# Designing a minibinder for 7,8-dihydroneopterin aldolase

The target is 7,8-dihydroneopterin aldolase from Bacteroidota.

Target sequence: MNKISIEGMVFYANHGFYEEENKIGGKFSVDLEFETRFESEASEKDNIDGTVNYEQVYAIVEGEMKITSKLLEHLAQRIIERMYKTFNNISNIRLKVSKLNPPLGGEVKAVSIILEK

Starting binder: GEEDLSPEEKLERRYKLLQRILTMYSLQLKNNVKELAKLIAEKEDEEEEKNKKRDVAMYIIFIAKSIRLMKETIEELKEVKARQ

In silico complex, binder last:
Amino acid sequence: MNKISIEGMVFYANHGFYEEENKIGGKFSVDLEFETRFESEASEKDNIDGTVNYEQVYAIVEGEMKITSKLLEHLAQRIIERMYKTFNNISNIRLKVSKLNPPLGGEVKAVSIILEK
Amino acid sequence: GEEDLSPEEKLERRYKLLQRILTMYSLQLKNNVKELAKLIAEKEDEEEEKNKKRDVAMYIIFIAKSIRLMKETIEELKEVKARQ
Repeated sequence: MNKISIEGMVFYANHGFYEEENKIGGKFSVDLEFETRFESEASEKDNIDGTVNYEQVYAIVEGEMKITSKLLEHLAQRIIERMYKTFNNISNIRLKVSKLNPPLGGEVKAVSIILEK
Repeated sequence: GEEDLSPEEKLERRYKLLQRILTMYSLQLKNNVKELAKLIAEKEDEEEEKNKKRDVAMYIIFIAKSIRLMKETIEELKEVKARQ
């Protein structure tokens, strides 16, 4: 099994539980990794058709990040569900959704939710 | 529930809520100003210039929203105080 990771995908969005939190918005980051089985034909022939197209993966993440969510856990679940619905040759998705530079009164780089399915 | 509260109790709950909201917007303003200042101080190559321009624009928008919402919250606090 090979692993694919796409890290540091940055989005500006309005996710948050409270309406007041949602009115300003924030900077978010998504890190995603999963296992896949590369078809030997694709690997040997330098052929994208036998592997996961990471442009499609980015499009899934981007599309779900545009839908404002109260809970980052729910957002993460939607991303994972679309990943499995789109690709039948992947497993063991690890997804990290982070709110960057959260306003907690001190210097904090991120608050994150991590979901593995 | 809230329907059991006297008019004075409802005003006090609203006042406390508005104070918490103002504190939240104040923290967001302070944080967004700090992040904008960091972005302005950073040197970037041409490849990262587009990302920097986007980040600067977004933090300016966050700052403007924070200021507007704080002003609105302060005006509401004044109105609640006057009704007490």

All structures and effects on binding described here are computed predictions, not laboratory measurements.

## K65R

What happens when Lys65, on the binder's second helix, becomes arginine?

Predicted affinity is about the same. Arginine keeps the lysine's contact with target Ile24 and adds a hydrogen bond to its backbone, without evident benefit. The starting design remains the baseline.

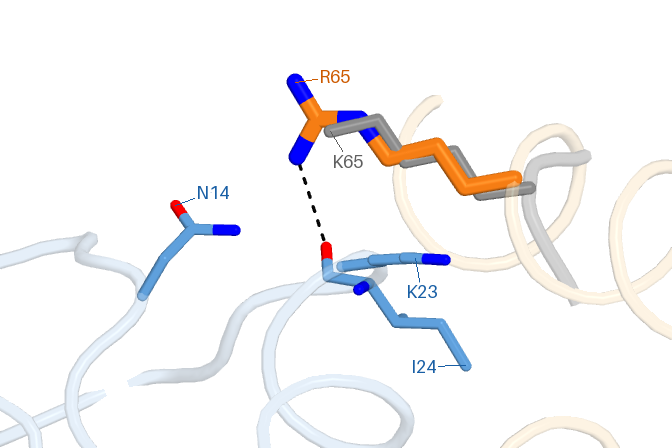
K65R beside target Asn14, Lys23 and Ile24, with the old side chain gray, the new one orange and target residues blue. These views use one predicted model apiece and draw its polar contacts as dashes; a bond that most other predictions lack is treated as absent in the text.

## I21L

How does leucine compare with Ile21 on the binder's first helix?

The change is predicted to be harmless, but is not kept. Both isomers rest against target Glu20, although binder Met24 and Tyr25 lose touch with that residue.

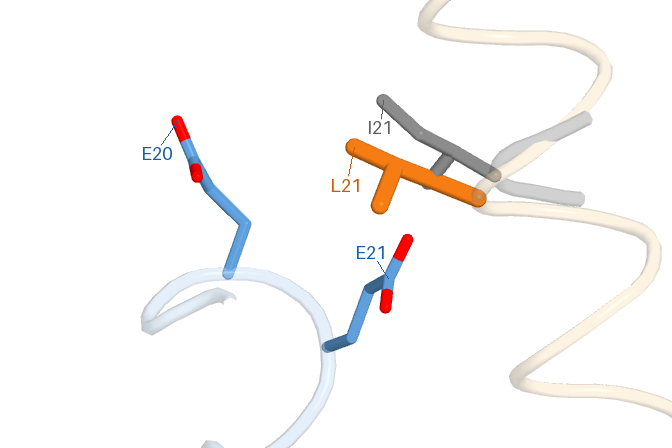
I21L with target Glu20 and Glu21.

## E48A

What does trimming the binder's second-helix Glu48 to alanine do?

The design is predicted to bind far more tightly and becomes the baseline. Neither residue makes steady contact with the target, but the binder shifts position. Its Arg14 gains a salt bridge with target Glu20, and its Leu17 settles against target Tyr18. Meanwhile, binder Ile21 and Met24 leave target Glu20, and Met24 also leaves target Glu21.

The new placement may account for the gain, though the contacts do not explain how alanine brings it about.

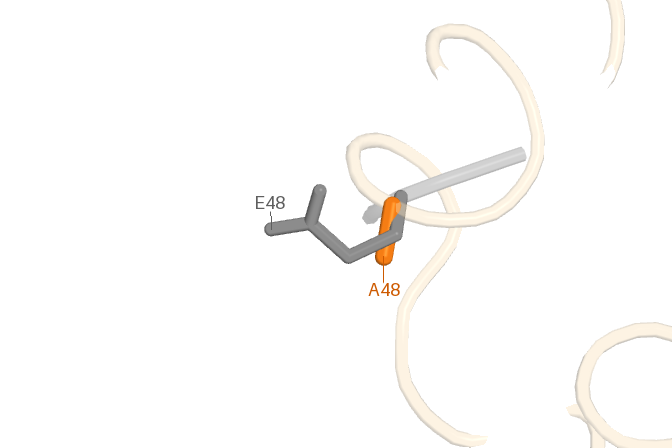
E48A, with no target residue near enough to draw.

## Y25H

What if histidine replaces Tyr25 on the binder's first helix?

Predicted binding hardly changes, so the baseline stands. Tyrosine lies against target Ile24 and hydrogen-bonds to the backbone of target Gly25. The smaller histidine only grazes them, suggesting that these contacts are dispensable.

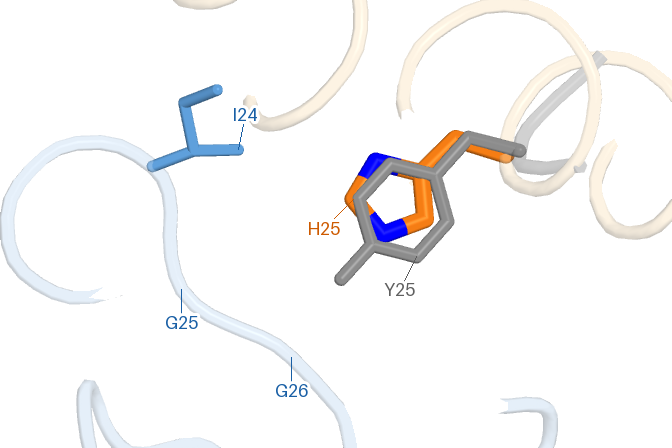
Y25H with target Ile24, Gly25 and Gly26.

## R14K

How does lysine fare in place of the binder's first-helix Arg14?

There is no predicted gain or loss, and arginine stays. Lysine still touches target Glu20 but lacks the salt bridge, so that bridge alone probably does not explain the effect of E48A.

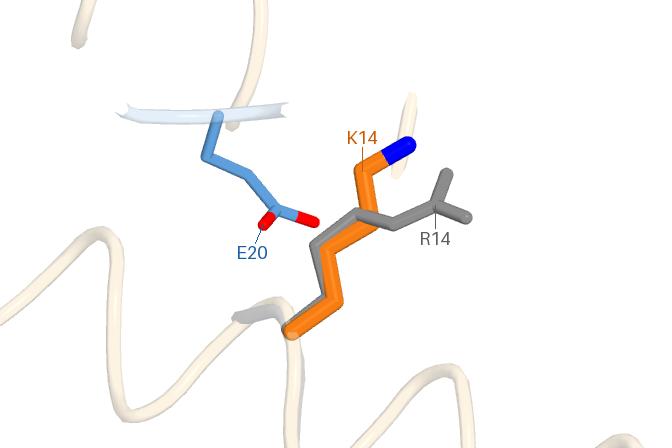
R14K beside target Glu20.

## Y25W

What does the larger ring of tryptophan do at binder position 25?

Predicted affinity holds level, and tyrosine is retained. Tryptophan trades target Ile24 and Gly25 for contact with target Asn101, while binder Tyr59 gains a hydrogen bond to target Lys27. The position seems to accept quite different rings.

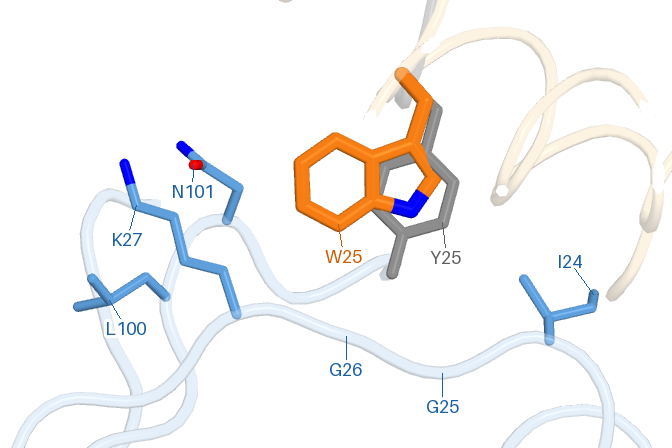
Y25W among target Ile24, Gly25, Lys27 and Asn101.

## K65P

What follows when binder Lys65 becomes proline?

This round is predicted to be neutral, and the change is set aside. Proline touches target Ile24, as lysine does. It often disrupts helices because its backbone nitrogen cannot donate a hydrogen bond, but no penalty shows here.

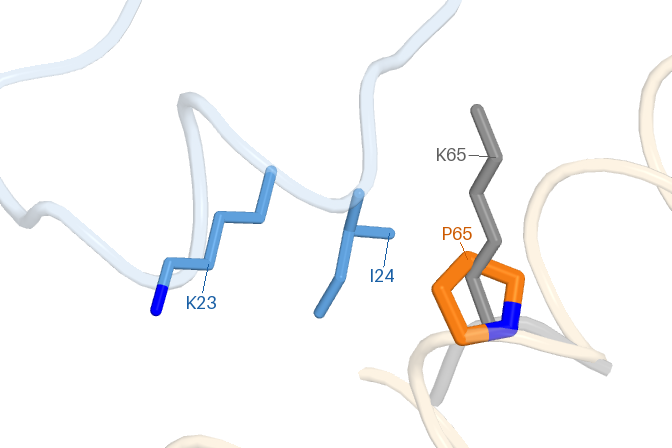
K65P with target Lys23 and Ile24.

## F62H

How does histidine compare with Phe62 on the binder's second helix?

The design is predicted to bind far more weakly, so phenylalanine stays. Phe62 spans target Tyr12, Ile24, Gly25 and Gly26, whereas histidine no longer reaches Tyr12. Glycines leave their backbone open to a flat ring, and a smaller, more polar ring probably covers this patch less well.

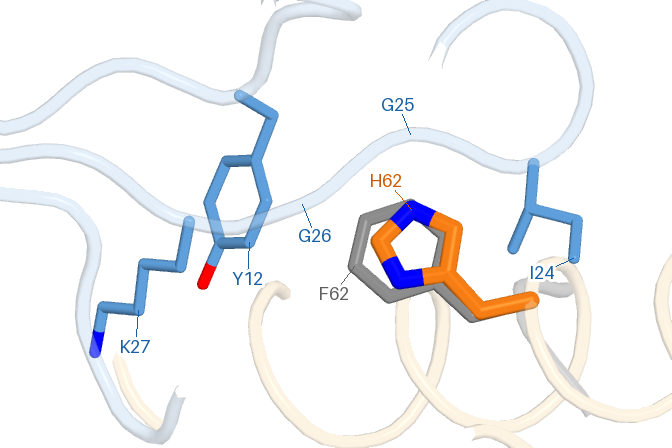
F62H against target Tyr12, Ile24, Gly25 and Gly26.

## M58L

What if binder Met58, a helical turn from Phe62, becomes leucine?

Predicted affinity is lower, and the change is dropped. Either side chain touches target Tyr12, but with leucine present, binder Phe62 loses its own contact with that ring. Flexible, unbranched methionine may let both binder residues fit around it.

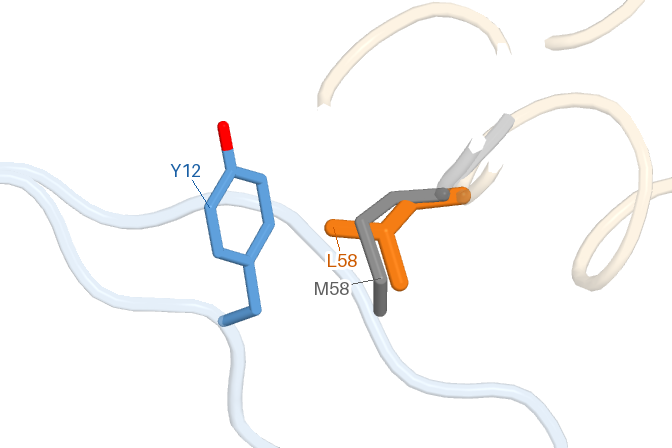
M58L beside target Tyr12.

## L18I

What comes of exchanging the binder's first-helix Leu18 for isoleucine?

Predicted binding is much the same, leaving the baseline in place. Both nonpolar side chains lean on target Glu20. Binder Leu69 now reaches that glutamate too, with no apparent advantage.

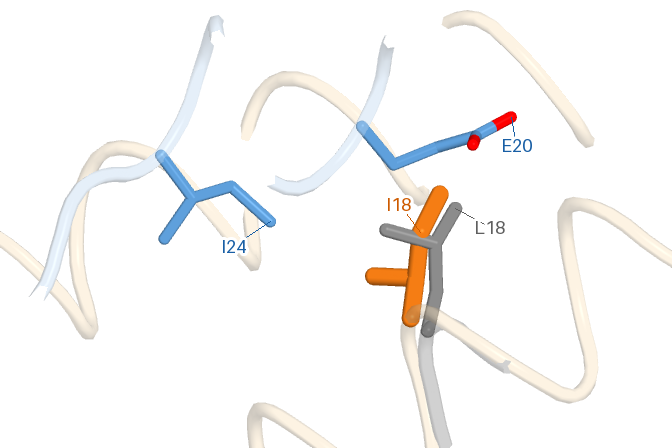
L18I with target Glu20 and Ile24.

## R13V

How does valine fare in place of the binder's first-helix Arg13?

It is predicted to be harmless, though it is not carried forward. Arginine only brushes target Tyr18 in this baseline and valine makes no lasting contact, so there seems little to lose.

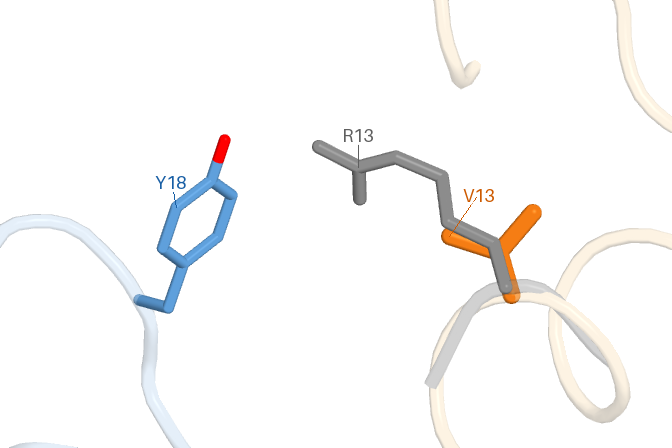
R13V near target Tyr18.

## M24R

What happens when Met24, on the binder's first helix, becomes arginine?

The change is predicted to strengthen binding and joins E48A in the baseline. Methionine rests against Asn101 and Pro103 in a target loop. Arginine keeps those contacts, extends to target Glu107, and hydrogen-bonds to target Asn101 and the backbone of Val108. Binder Tyr59 also gains a hydrogen bond to Asn101.

Arginine plausibly suits this loop because its long stem packs like methionine while its positive tip offers hydrogen bonds near an acidic residue.

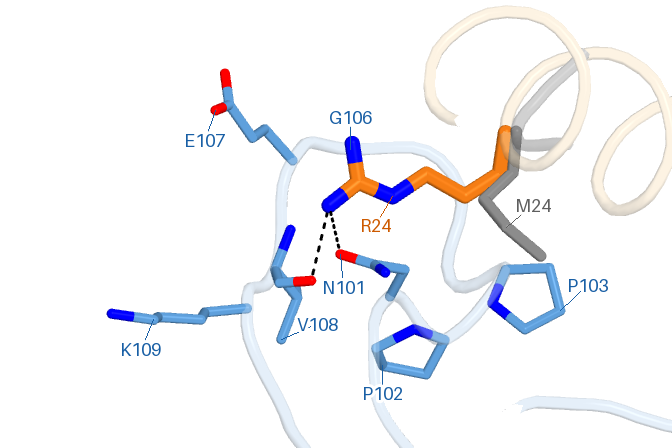
M24R along the target loop, including Asn101, Pro103, Glu107 and Val108.

## R24K

How does lysine compare with the binder's new Arg24?

Predicted affinity is similar, and arginine is kept. Lysine still lies against target Asn101 and Pro103, but loses Glu107 and bonds to the target backbone at Gly106 instead of Val108. Neither it nor binder Tyr59 hydrogen-bonds to Asn101. A long, positive side chain reaching the loop's backbone may therefore matter more than any particular bond.

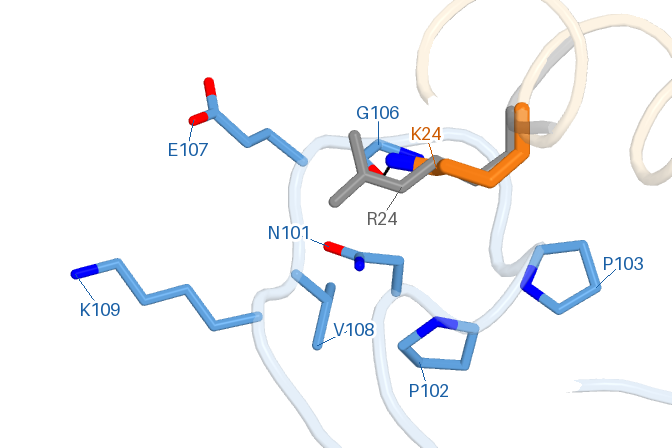
R24K with target Asn101, Pro103, Gly106 and Val108.

## E46K

What does reversing the charge of the binder's second-helix Glu46 do?

Lysine makes no appreciable predicted difference and is not adopted. Neither side chain has a steady partner on the target, which fits the result.

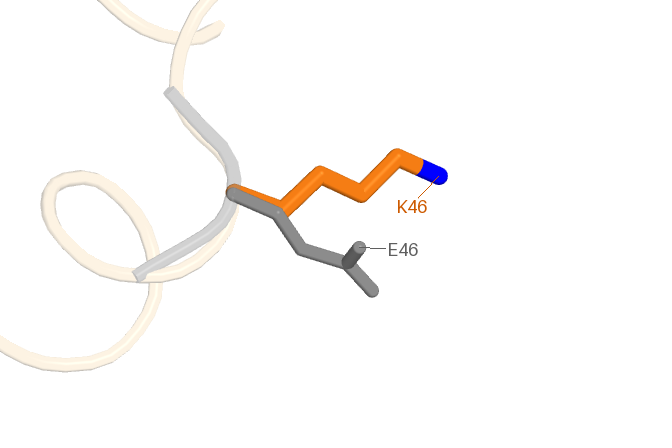
E46K, with no target residue within drawing range.

## F62V

What if valine takes the place of binder Phe62?

The result is a predicted loss, and the baseline is unchanged. Valine touches only target Ile24, giving up Tyr12, Gly25 and Gly26. Nonpolar character alone appears insufficient. As with F62H and M58L, weaker predicted binding accompanies the separation of binder position 62 from target Tyr12.

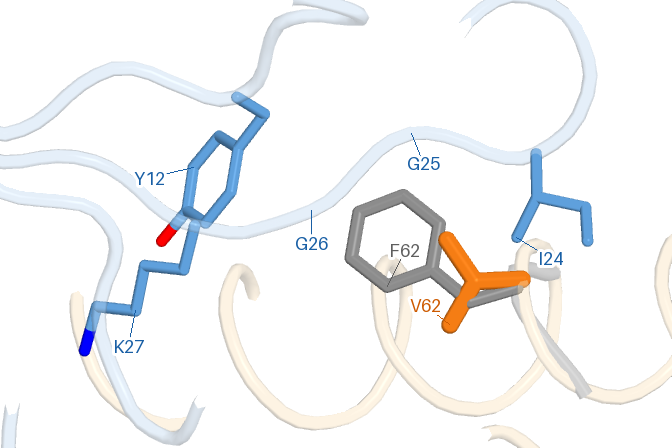
F62V with target Tyr12, Ile24, Gly25 and Gly26.

## L18D

How does aspartate fare in place of binder Leu18?

It is predicted to be very harmful, so leucine stays. Leucine sits against target Glu20, which aspartate scarcely reaches, and binder Arg24 also loses its hydrogen bond to target Asn101. Since isoleucine is tolerated here, the likely cause is lost nonpolar packing together with a negative charge near the glutamate.

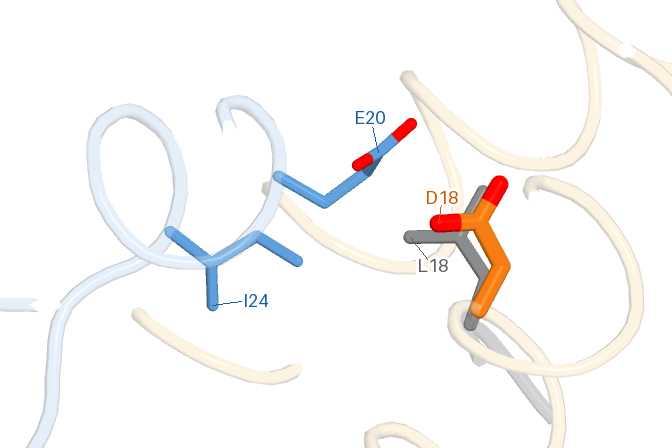
L18D near target Glu20 and Ile24.

## T23I

What follows when the binder's first-helix Thr23 becomes isoleucine?

Predicted binding is essentially unaffected, and threonine remains. Although next in sequence to binder Arg24, neither residue steadily engages the target.

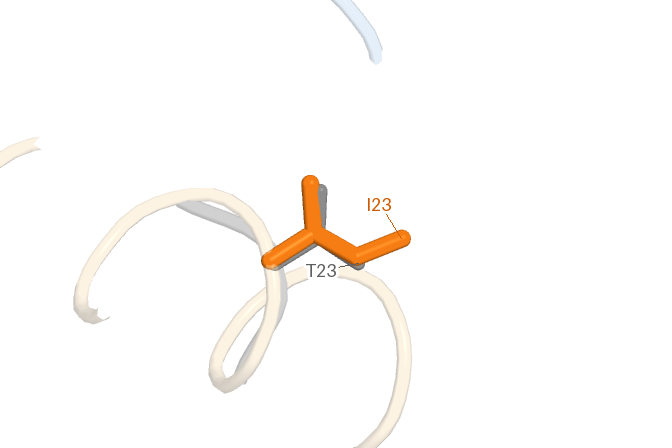
T23I, with no target residue close enough to show.

## E48A/M24R

The best design overall carries E48A/M24R and is predicted to bind far more tightly than the starting binder, with a confidently modelled interface.

Final binder: GEEDLSPEEKLERRYKLLQRILTRYSLQLKNNVKELAKLIAEKEDEEAEKNKKRDVAMYIIFIAKSIRLMKETIEELKEVKARQ

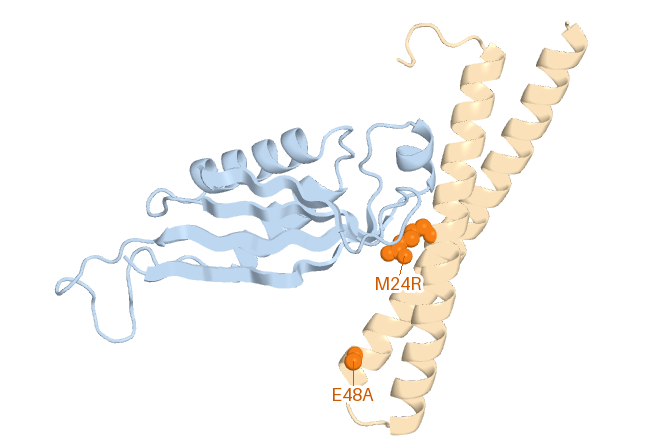
The final complex, with the target pale blue, the binder pale orange and the E48A/M24R side chains as orange spheres.

On the binder's second helix, the predictions favor a nonpolar aromatic ring at position 62 and flexible methionine at 58, both against target Tyr12. Binder Asp55 also bonds to target Tyr12 and Lys27, but no round tests its importance.

On the first helix, they favor leucine or isoleucine at 18, against target Glu20, and arginine or lysine at 24, reaching the target loop from Asn101 to Val108. Away from the interface, alanine is favored over glutamate at binder position 48, possibly through its effect on how the binder sits. Binder positions 13, 14, 21, 23, 25, 46 and 65 tolerate the changes tried.

The predictions argue against placing aspartate at binder position 18, shrinking Phe62 to histidine or valine, or making a neighboring change that parts this ring from target Tyr12.